Side-chain swaps in a minibinder against ribosomal protein uL5

The target is uL5, a protein of the large ribosomal subunit of Rickettsia bellii. The binding site is a largely hydrophobic helical surface, bordered by loops and the amino-terminal segment and edged with charged residues.

Target sequence: MLRFKELYQKEIISNLQKEFSYKNKHEIPAIEKIVINMGVGEAIADSKVIDKAVNDLTLISGQKPFVTSARKSIATFKLRDGMKIGCKVTLRKDRMYDFLERLVIVALPRVKEFRGFSYKSFDGKGNFTFGLKEQIVFPEINYDKIDSIRGMDITIVTSAKTDKEGKSLLSGFNLPFYN

Starting minibinder, 72 residues: SVIEEAIKKVEKARKEAKDKKAARKAVAKLVNEFMEENSEEDAFETLEELADRNLEDAMEFYKAFYKWRAQQ

Here is the predicted structure of the unmutated complex.
Amino acid sequence: MLRFKELYQKEIISNLQKEFSYKNKHEIPAIEKIVINMGVGEAIADSKVIDKAVNDLTLISGQKPFVTSARKSIATFKLRDGMKIGCKVTLRKDRMYDFLERLVIVALPRVKEFRGFSYKSFDGKGNFTFGLKEQIVFPEINYDKIDSIRGMDITIVTSAKTDKEGKSLLSGFNLPFYN
Amino acid sequence: SVIEEAIKKVEKARKEAKDKKAARKAVAKLVNEFMEENSEEDAFETLEELADRNLEDAMEFYKAFYKWRAQQ
């Protein structure tokens, strides 16, 4: 069930129009995609770790991630060209809203000592990035079956032009902000 | 159960409130009292069960929970 999509269409759009007095429908901010990235530095020593990270992210996102590789001169790390160093997935449309709901309702409450997001985590262009330290906060992950605890970076890409608009959009989805 | 009692209290508080501000205040008080006697895991289970029943009830519990946690 895509309750957050309905929440956006029925409530968030009109609330944003009232707050910012948009003239055109195209001006109203929306979430365009959610990008989830797992960096796996230990993959340099053991390539099987990448497969395990891919499995974890597939379970969390419901979509098979893309393996990321080293490309340029990383001479200080003696990194080989094409070395796999992580994985990422981009979620759009229905899968994006489904993930957002699970993140807000199930995962975020389970983050130890999490009290809310800082407004400063916006990038100045309405995009919001934060990290989770433990994949086990997601119910799809079975603690007894994982190889190790690993974190991820989650980027919520929006069509907002300012951080104020982006914050109002994400607050409408009940992402918790403090101060 | 503790979970079911909490759910009924949230449902009652939101149904009986005169406006959204009163409902939010009532739910905040309920969550503060709930967390005095119960674990965060009990709160997670309550939130998930509320979400299955009524998203608006779940979101008010959610907001109250984060308000409570910010004061700890």

The binder's third helix lies against target Ile105, Val106, Pro109 and Arg110. Its fourth helix runs from target Arg3 and Phe4, past Ile105 and Asn174, to Phe114 and Arg115. All structures, and all verdicts on whether a swap helps, hurts or makes no difference, come from computation rather than measurement. Each step makes one swap in the best design so far, called the reference, and is compared with it.

1. The first swap is alanine 51 to phenylalanine, in the binder's third helix. The alanine touches target Ile105, and its backbone hydrogen-bonds to Arg3. The variant ranks better and becomes the reference. Phe51 lies against target Glu101, Arg102, Ile105 and Val106, with some rearrangement of neighboring contacts. The ring probably helps by covering surface that a methyl group cannot reach.

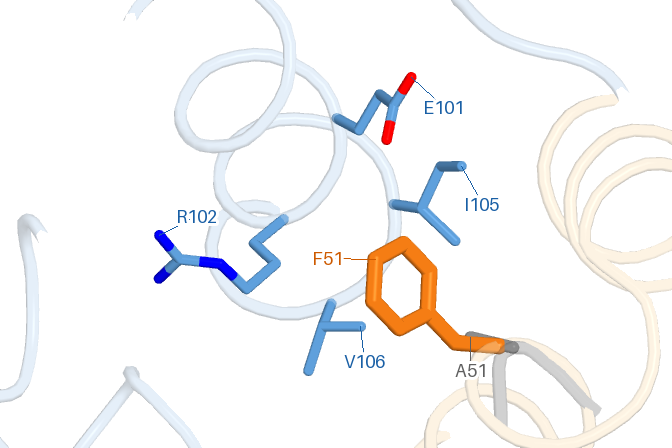
Alanine 51 to phenylalanine, with the old binder laid onto the new pose, the old side chain gray, the new one orange, and target Glu101, Arg102, Ile105 and Val106 blue. Only one of the repeated predictions is pictured each time, with dashes for its possible hydrogen bonds; only those that persist from model to model count as bonds in the text.

2. In the fourth helix, lysine 63 to arginine replaces a side chain that only grazes target Asn174. Predicted binding is essentially unchanged, and the reference keeps lysine. The arginine forms a hydrogen bond to Asn174, which may do little more than replace a bond to water.

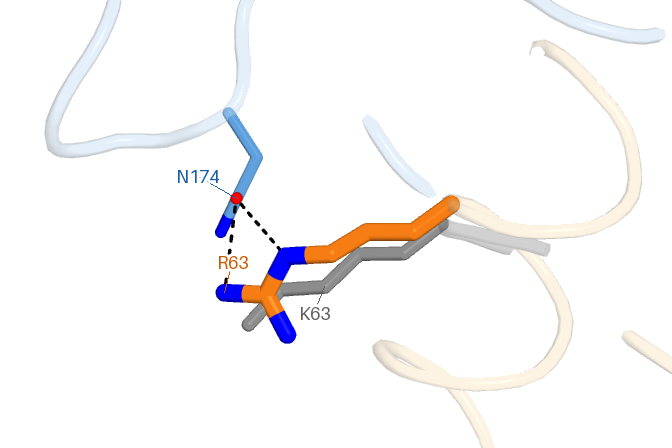
Lysine 63 to arginine, beside target Asn174.

3. Tyrosine 62 to glutamate alters the middle of the fourth helix. The tyrosine rests on target Val104, Ile105, Pro109 and Asn174 and hydrogen-bonds to the Asn174 backbone. This variant ranks far worse and is dropped. It cannot be placed reliably on the target, so its contacts are unknown. A plausible cause is the cost of burying a negative charge among nonpolar side chains and backbone carbonyls.

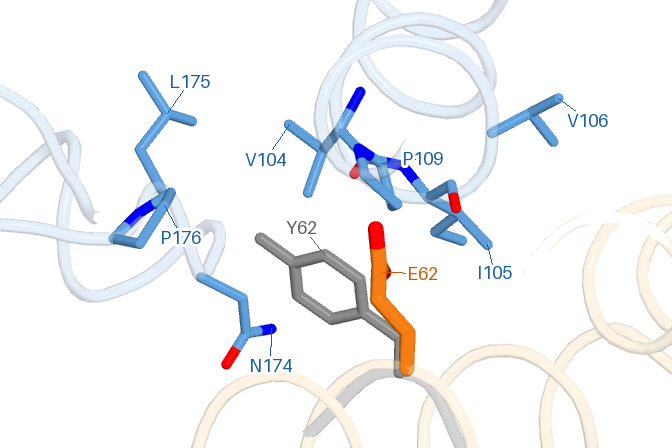
Tyrosine 62 to glutamate, with the variant laid onto the earlier design's pose near target Val104, Ile105, Pro109 and Asn174.

4. One turn along the helix comes tyrosine 66 to methionine. This tyrosine contacts target Pro109, Phe114 and Pro176 and forms a hydrogen bond with the backbone of Leu108. Predicted binding is stronger, so the swap is carried forward. Met66 gives up the hydrogen bond but stays against Pro109 and Phe114. A flexible, nonpolar chain may fit this hydrophobic patch more comfortably than a rigid ring.

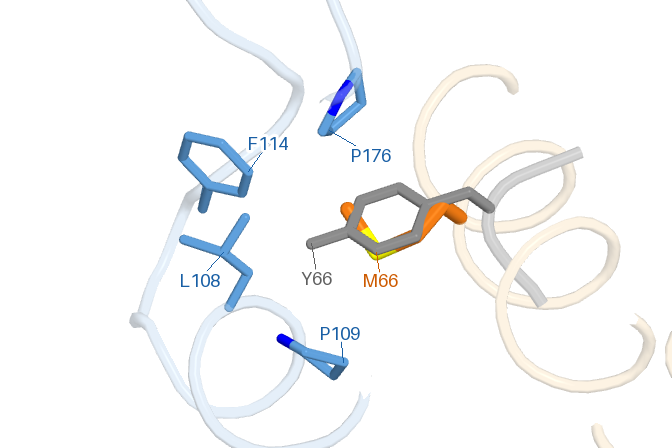
Tyrosine 66 to methionine, among target Leu108, Pro109, Phe114 and Pro176.

5. Tyrosine 62 to asparagine removes the ring that covers target Val104, Ile105 and Pro109, along with its bond to the Asn174 backbone. The design ranks better and takes over as the reference. Asn62 hydrogen-bonds to the backbones of target Val104 and Ile105 and to Asn174, while binder Met59 gains contact with target Leu7. The small, neutral amide appears to satisfy polar groups within this hydrophobic surface. Unlike charged glutamate, it can donate hydrogen bonds as well as accept them.

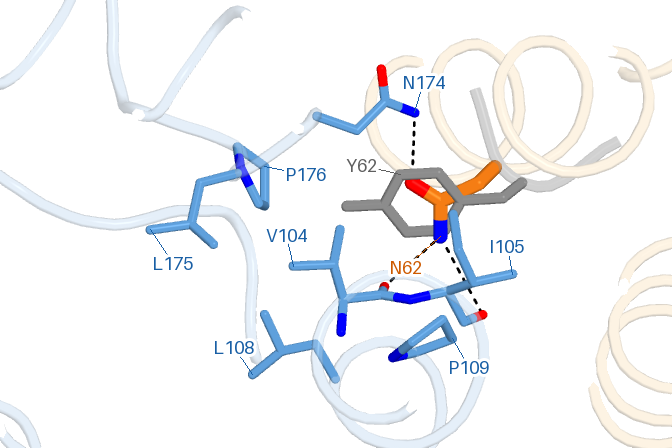
Tyrosine 62 to asparagine, with target Val104, Ile105, Pro109 and Asn174 nearby.

6. At the start of the fourth helix, leucine 55 to lysine changes a residue seated against target Arg3, Phe4 and Glu101. Predicted binding is much weaker, and leucine stays. Lys55 makes a salt bridge with Glu101 but loses the leucine's packing, and binder Met59 loses its contact with target Leu7 and its backbone bond to Asn174. The new charge pair seems a poor exchange for these interactions.

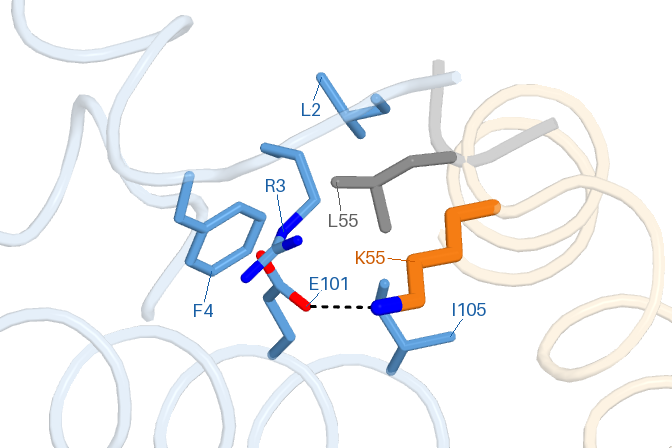
Leucine 55 to lysine, near target Arg3, Phe4 and Glu101.

7. Glutamate 41 to glutamine neutralizes a third-helix residue that forms a salt bridge with target Arg110. The ranking hardly moves, and the reference stands. Gln41 only brushes Arg110, suggesting that this bridge adds little, perhaps because binder Glu48 also pairs with the same arginine.

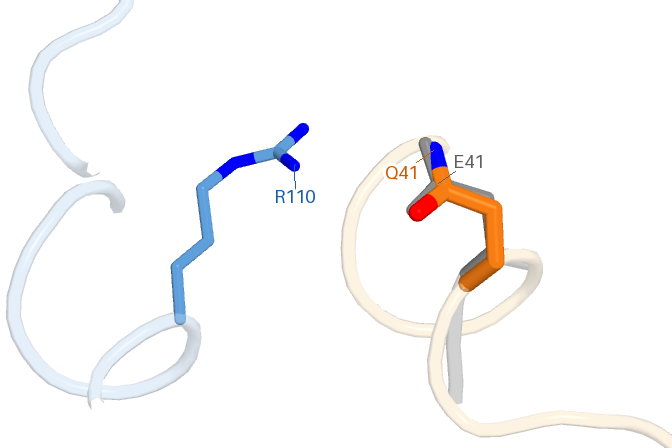
Glutamate 41 to glutamine, beside target Arg110.

8. The next swap, methionine 59 to leucine, lies in the fourth helix. The methionine touches target Phe4, Leu7 and Asn174, and its backbone bonds to Asn174. The variant ranks worse and is set aside. Leu59 contacts Phe4, Ile105 and Asn174 but lacks the Leu7 contact and the backbone bond, and binder Asn62 also loses its bond to Asn174. Since both side chains are hydrophobic, reach and shape probably make the difference.

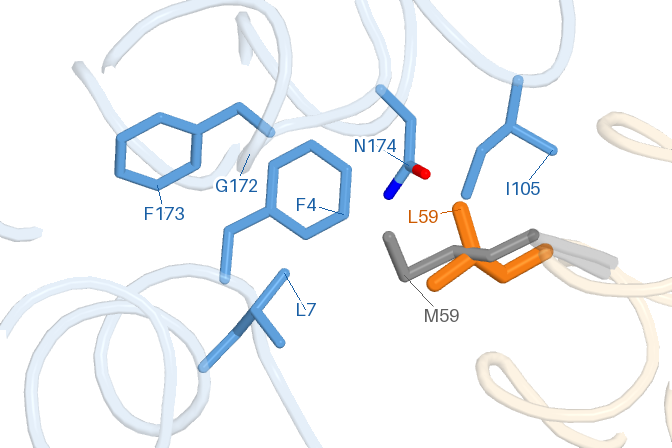
Methionine 59 to leucine, among target Phe4, Leu7, Ile105 and Asn174.

9. Phenylalanine 51 to lysine replaces the ring lying across target Glu101, Arg102, Ile105 and Val106. The two designs rank about equally, so phenylalanine is retained. Lys51 keeps these contacts apart from Val106 and forms a salt bridge with Glu101, though it sits near the like charge of target Arg3. Together with step 1, this suggests that the position rewards a side chain large enough to cover the surface, aromatic or not.

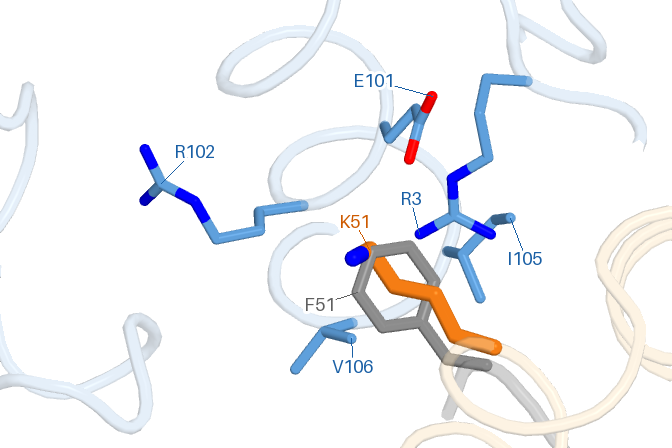
Phenylalanine 51 to lysine, with target Arg3, Glu101, Arg102, Ile105 and Val106.

10. Glutamate 48 to glutamine takes the charge from a third-helix residue that leans on target Val106 and pairs with Arg110. Predicted binding holds steady, and the swap is not adopted. Gln48 makes only glancing contact with target Val106, Arg110 and Pro139, and the bridge from binder Glu41 disappears too. Charge pairing with Arg110 therefore looks dispensable, beyond any backup that one glutamate gives the other.

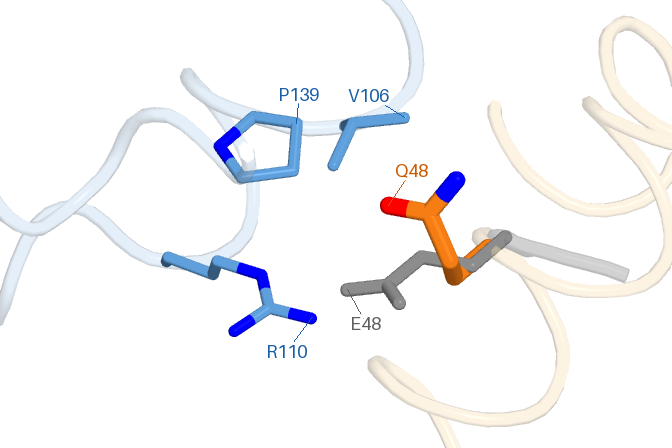
Glutamate 48 to glutamine, near target Val106, Arg110 and Pro139.

11. Threonine 46 to valine exchanges a hydroxyl for a methyl group at a third-helix position with no consistent target contact. The variant ranks level with the reference, which is kept. Valine does not engage the target either, the likely reason for the tie. The bridge from binder Glu41 to target Arg110 is again lost without evident cost.

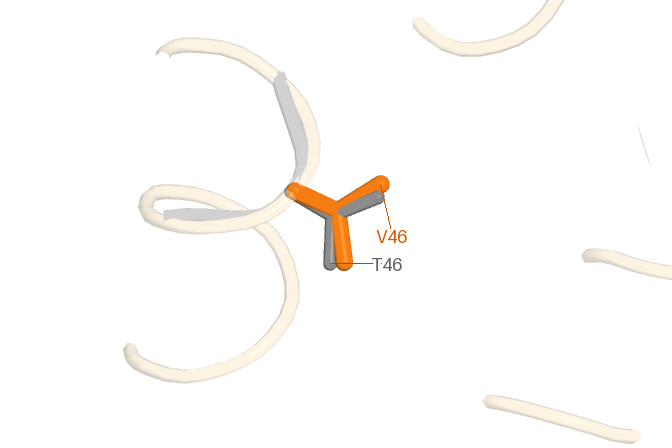
Threonine 46 to valine, with no target residue close enough to be drawn.

12. With asparagine 62 to threonine, the residue replaced is the amide bonded to target Asn174 and to the Val104 and Ile105 backbones. The result ranks far worse, and Asn62 remains. Thr62 touches Ile105 and Pro109 but keeps only the hydrogen bond to the Ile105 backbone. Its short, branched side chain probably cannot span the partners that the amide links.

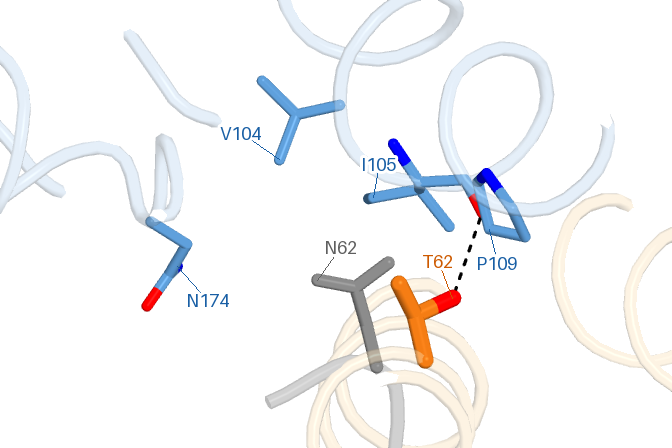
Asparagine 62 to threonine, among target Val104, Ile105, Pro109 and Asn174.

13. Asparagine 62 to isoleucine puts a hydrocarbon in place of the same amide, with its bonds to target Val104, Ile105 and Asn174. Predicted binding is far weaker, so the reference is unchanged. Ile62 rests on Ile105 and Pro109 and makes no hydrogen bonds to the target. Nonpolar contact alone seems insufficient here: tyrosine and asparagine, the residues that fare better, both hydrogen-bond to Asn174.

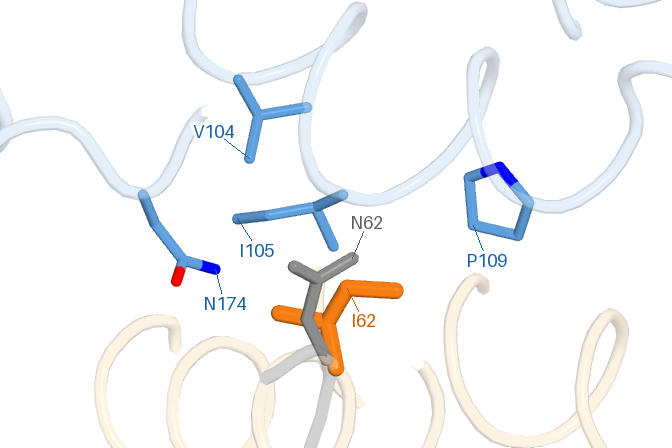
Asparagine 62 to isoleucine, among target Val104, Ile105, Pro109 and Asn174.

14. Leucine 55 to histidine brings a polar ring to the spot where leucine meets target Arg3, Phe4 and Glu101. The design ranks much worse and is discarded. His55 touches target Met1 and hydrogen-bonds to Arg3 and Glu101, but no longer contacts Phe4. As in step 6, binder Met59 loses its Leu7 contact and its backbone bond to Asn174. Both results suggest that leucine supports a hydrophobic cluster that added polar bonds do not replace.

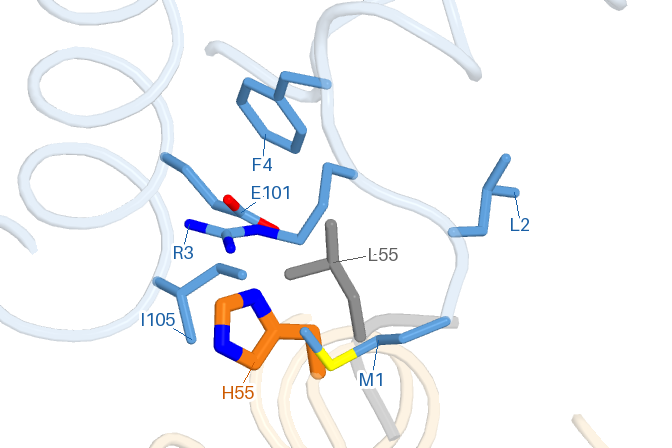
Leucine 55 to histidine, near target Met1, Arg3, Phe4 and Glu101.

15. Near the end of the fourth helix, arginine 69 to asparagine shortens a residue that hydrogen-bonds to the backbones of target Pro109, Val111 and Phe114. There is no clear change in rank, and arginine is kept. Asn69 retains only the Phe114 bond, while binder Met66 gains contact with target Leu108 and binder Ala70 with target Arg115. This added packing may offset the lost bonds.

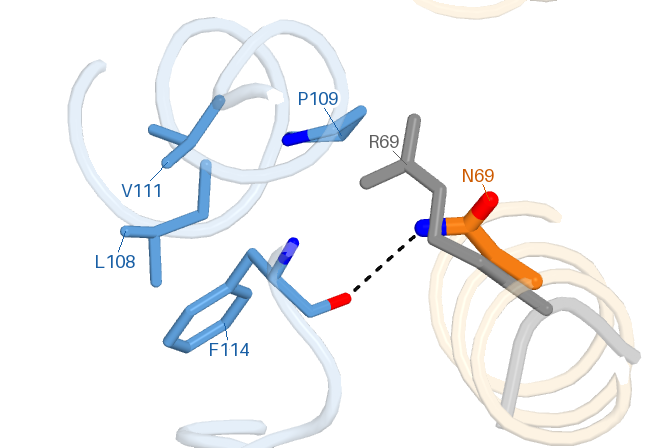
Arginine 69 to asparagine, with target Leu108, Pro109, Val111 and Phe114.

16. Asparagine 54 to histidine falls in the loop between the third and fourth helices, where the asparagine just skims target Met1. Predicted binding stays much the same, as does the choice of reference. His54 is equally marginal against Met1, so it probably has little opportunity to affect the interface.

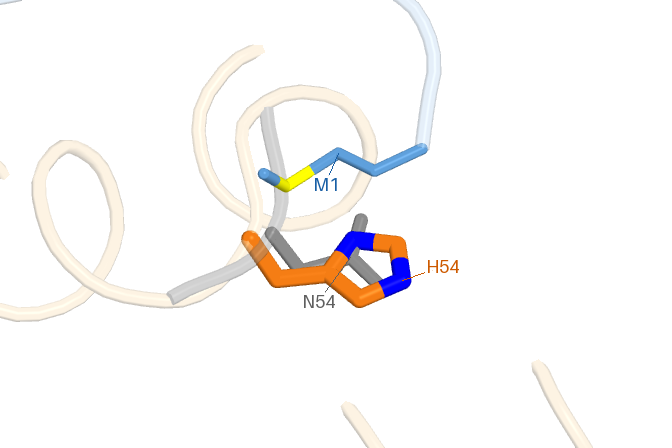
Asparagine 54 to histidine, beside target Met1.

17. Arginine 53 to valine changes the end of the third helix, which is also in faint contact with target Met1. The variant ranks alongside the reference and is not carried forward. Val53 scarcely reaches Met1 either. Tolerance of so large a change in size and charge suggests a peripheral position.

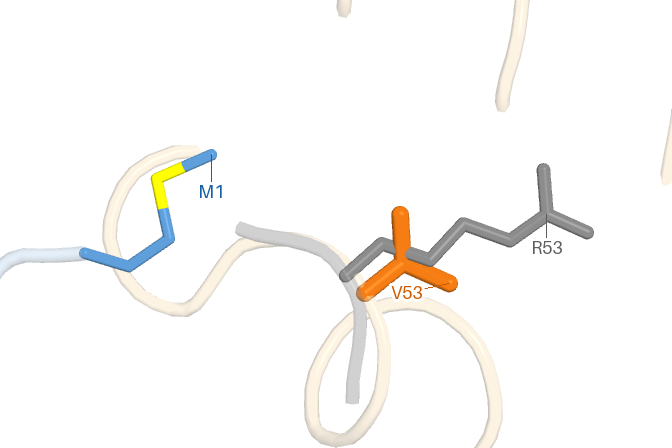
Arginine 53 to valine, beside target Met1.

The best design overall is the reference from step 5, which combines alanine 51 to phenylalanine, tyrosine 66 to methionine and tyrosine 62 to asparagine. It ranks far better than the start, and its interface is predicted with confidence.

Final sequence: SVIEEAIKKVEKARKEAKDKKAARKAVAKLVNEFMEENSEEDAFETLEELFDRNLEDAMEFNKAFMKWRAQQ

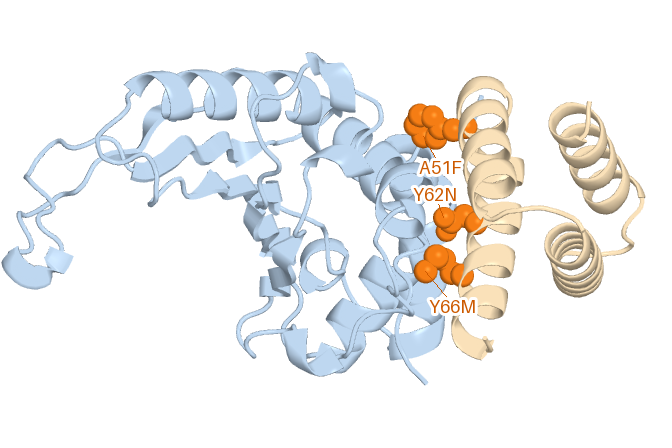
The whole final complex, with the target pale blue, the binder pale orange and the side chains that differ from the start as orange spheres.

Against this target, the predictions favor hydrophobic packing around one well-placed polar residue. That residue is binder Asn62, whose neutral amide links the target's Val104 and Ile105 backbones to Asn174. On one side, binder Leu55 and the long, unbranched Met59 cover the region around target Phe4 and Leu7. On the other, flexible Met66 is preferred to tyrosine against target Pro109 and Phe114. Binder position 51 favors a side chain that reaches across target Glu101, Arg102 and Ile105, as phenylalanine and lysine both do.

Binder positions 41, 46, 48, 53, 54, 63 and 69 each tolerate the single swap tried, even where salt bridges or hydrogen bonds are lost. The predictions argue against glutamate, threonine or isoleucine at 62, lysine or histidine at 55, and leucine at 59. In particular, they disfavor trading the packing near target Phe4 for new polar contacts.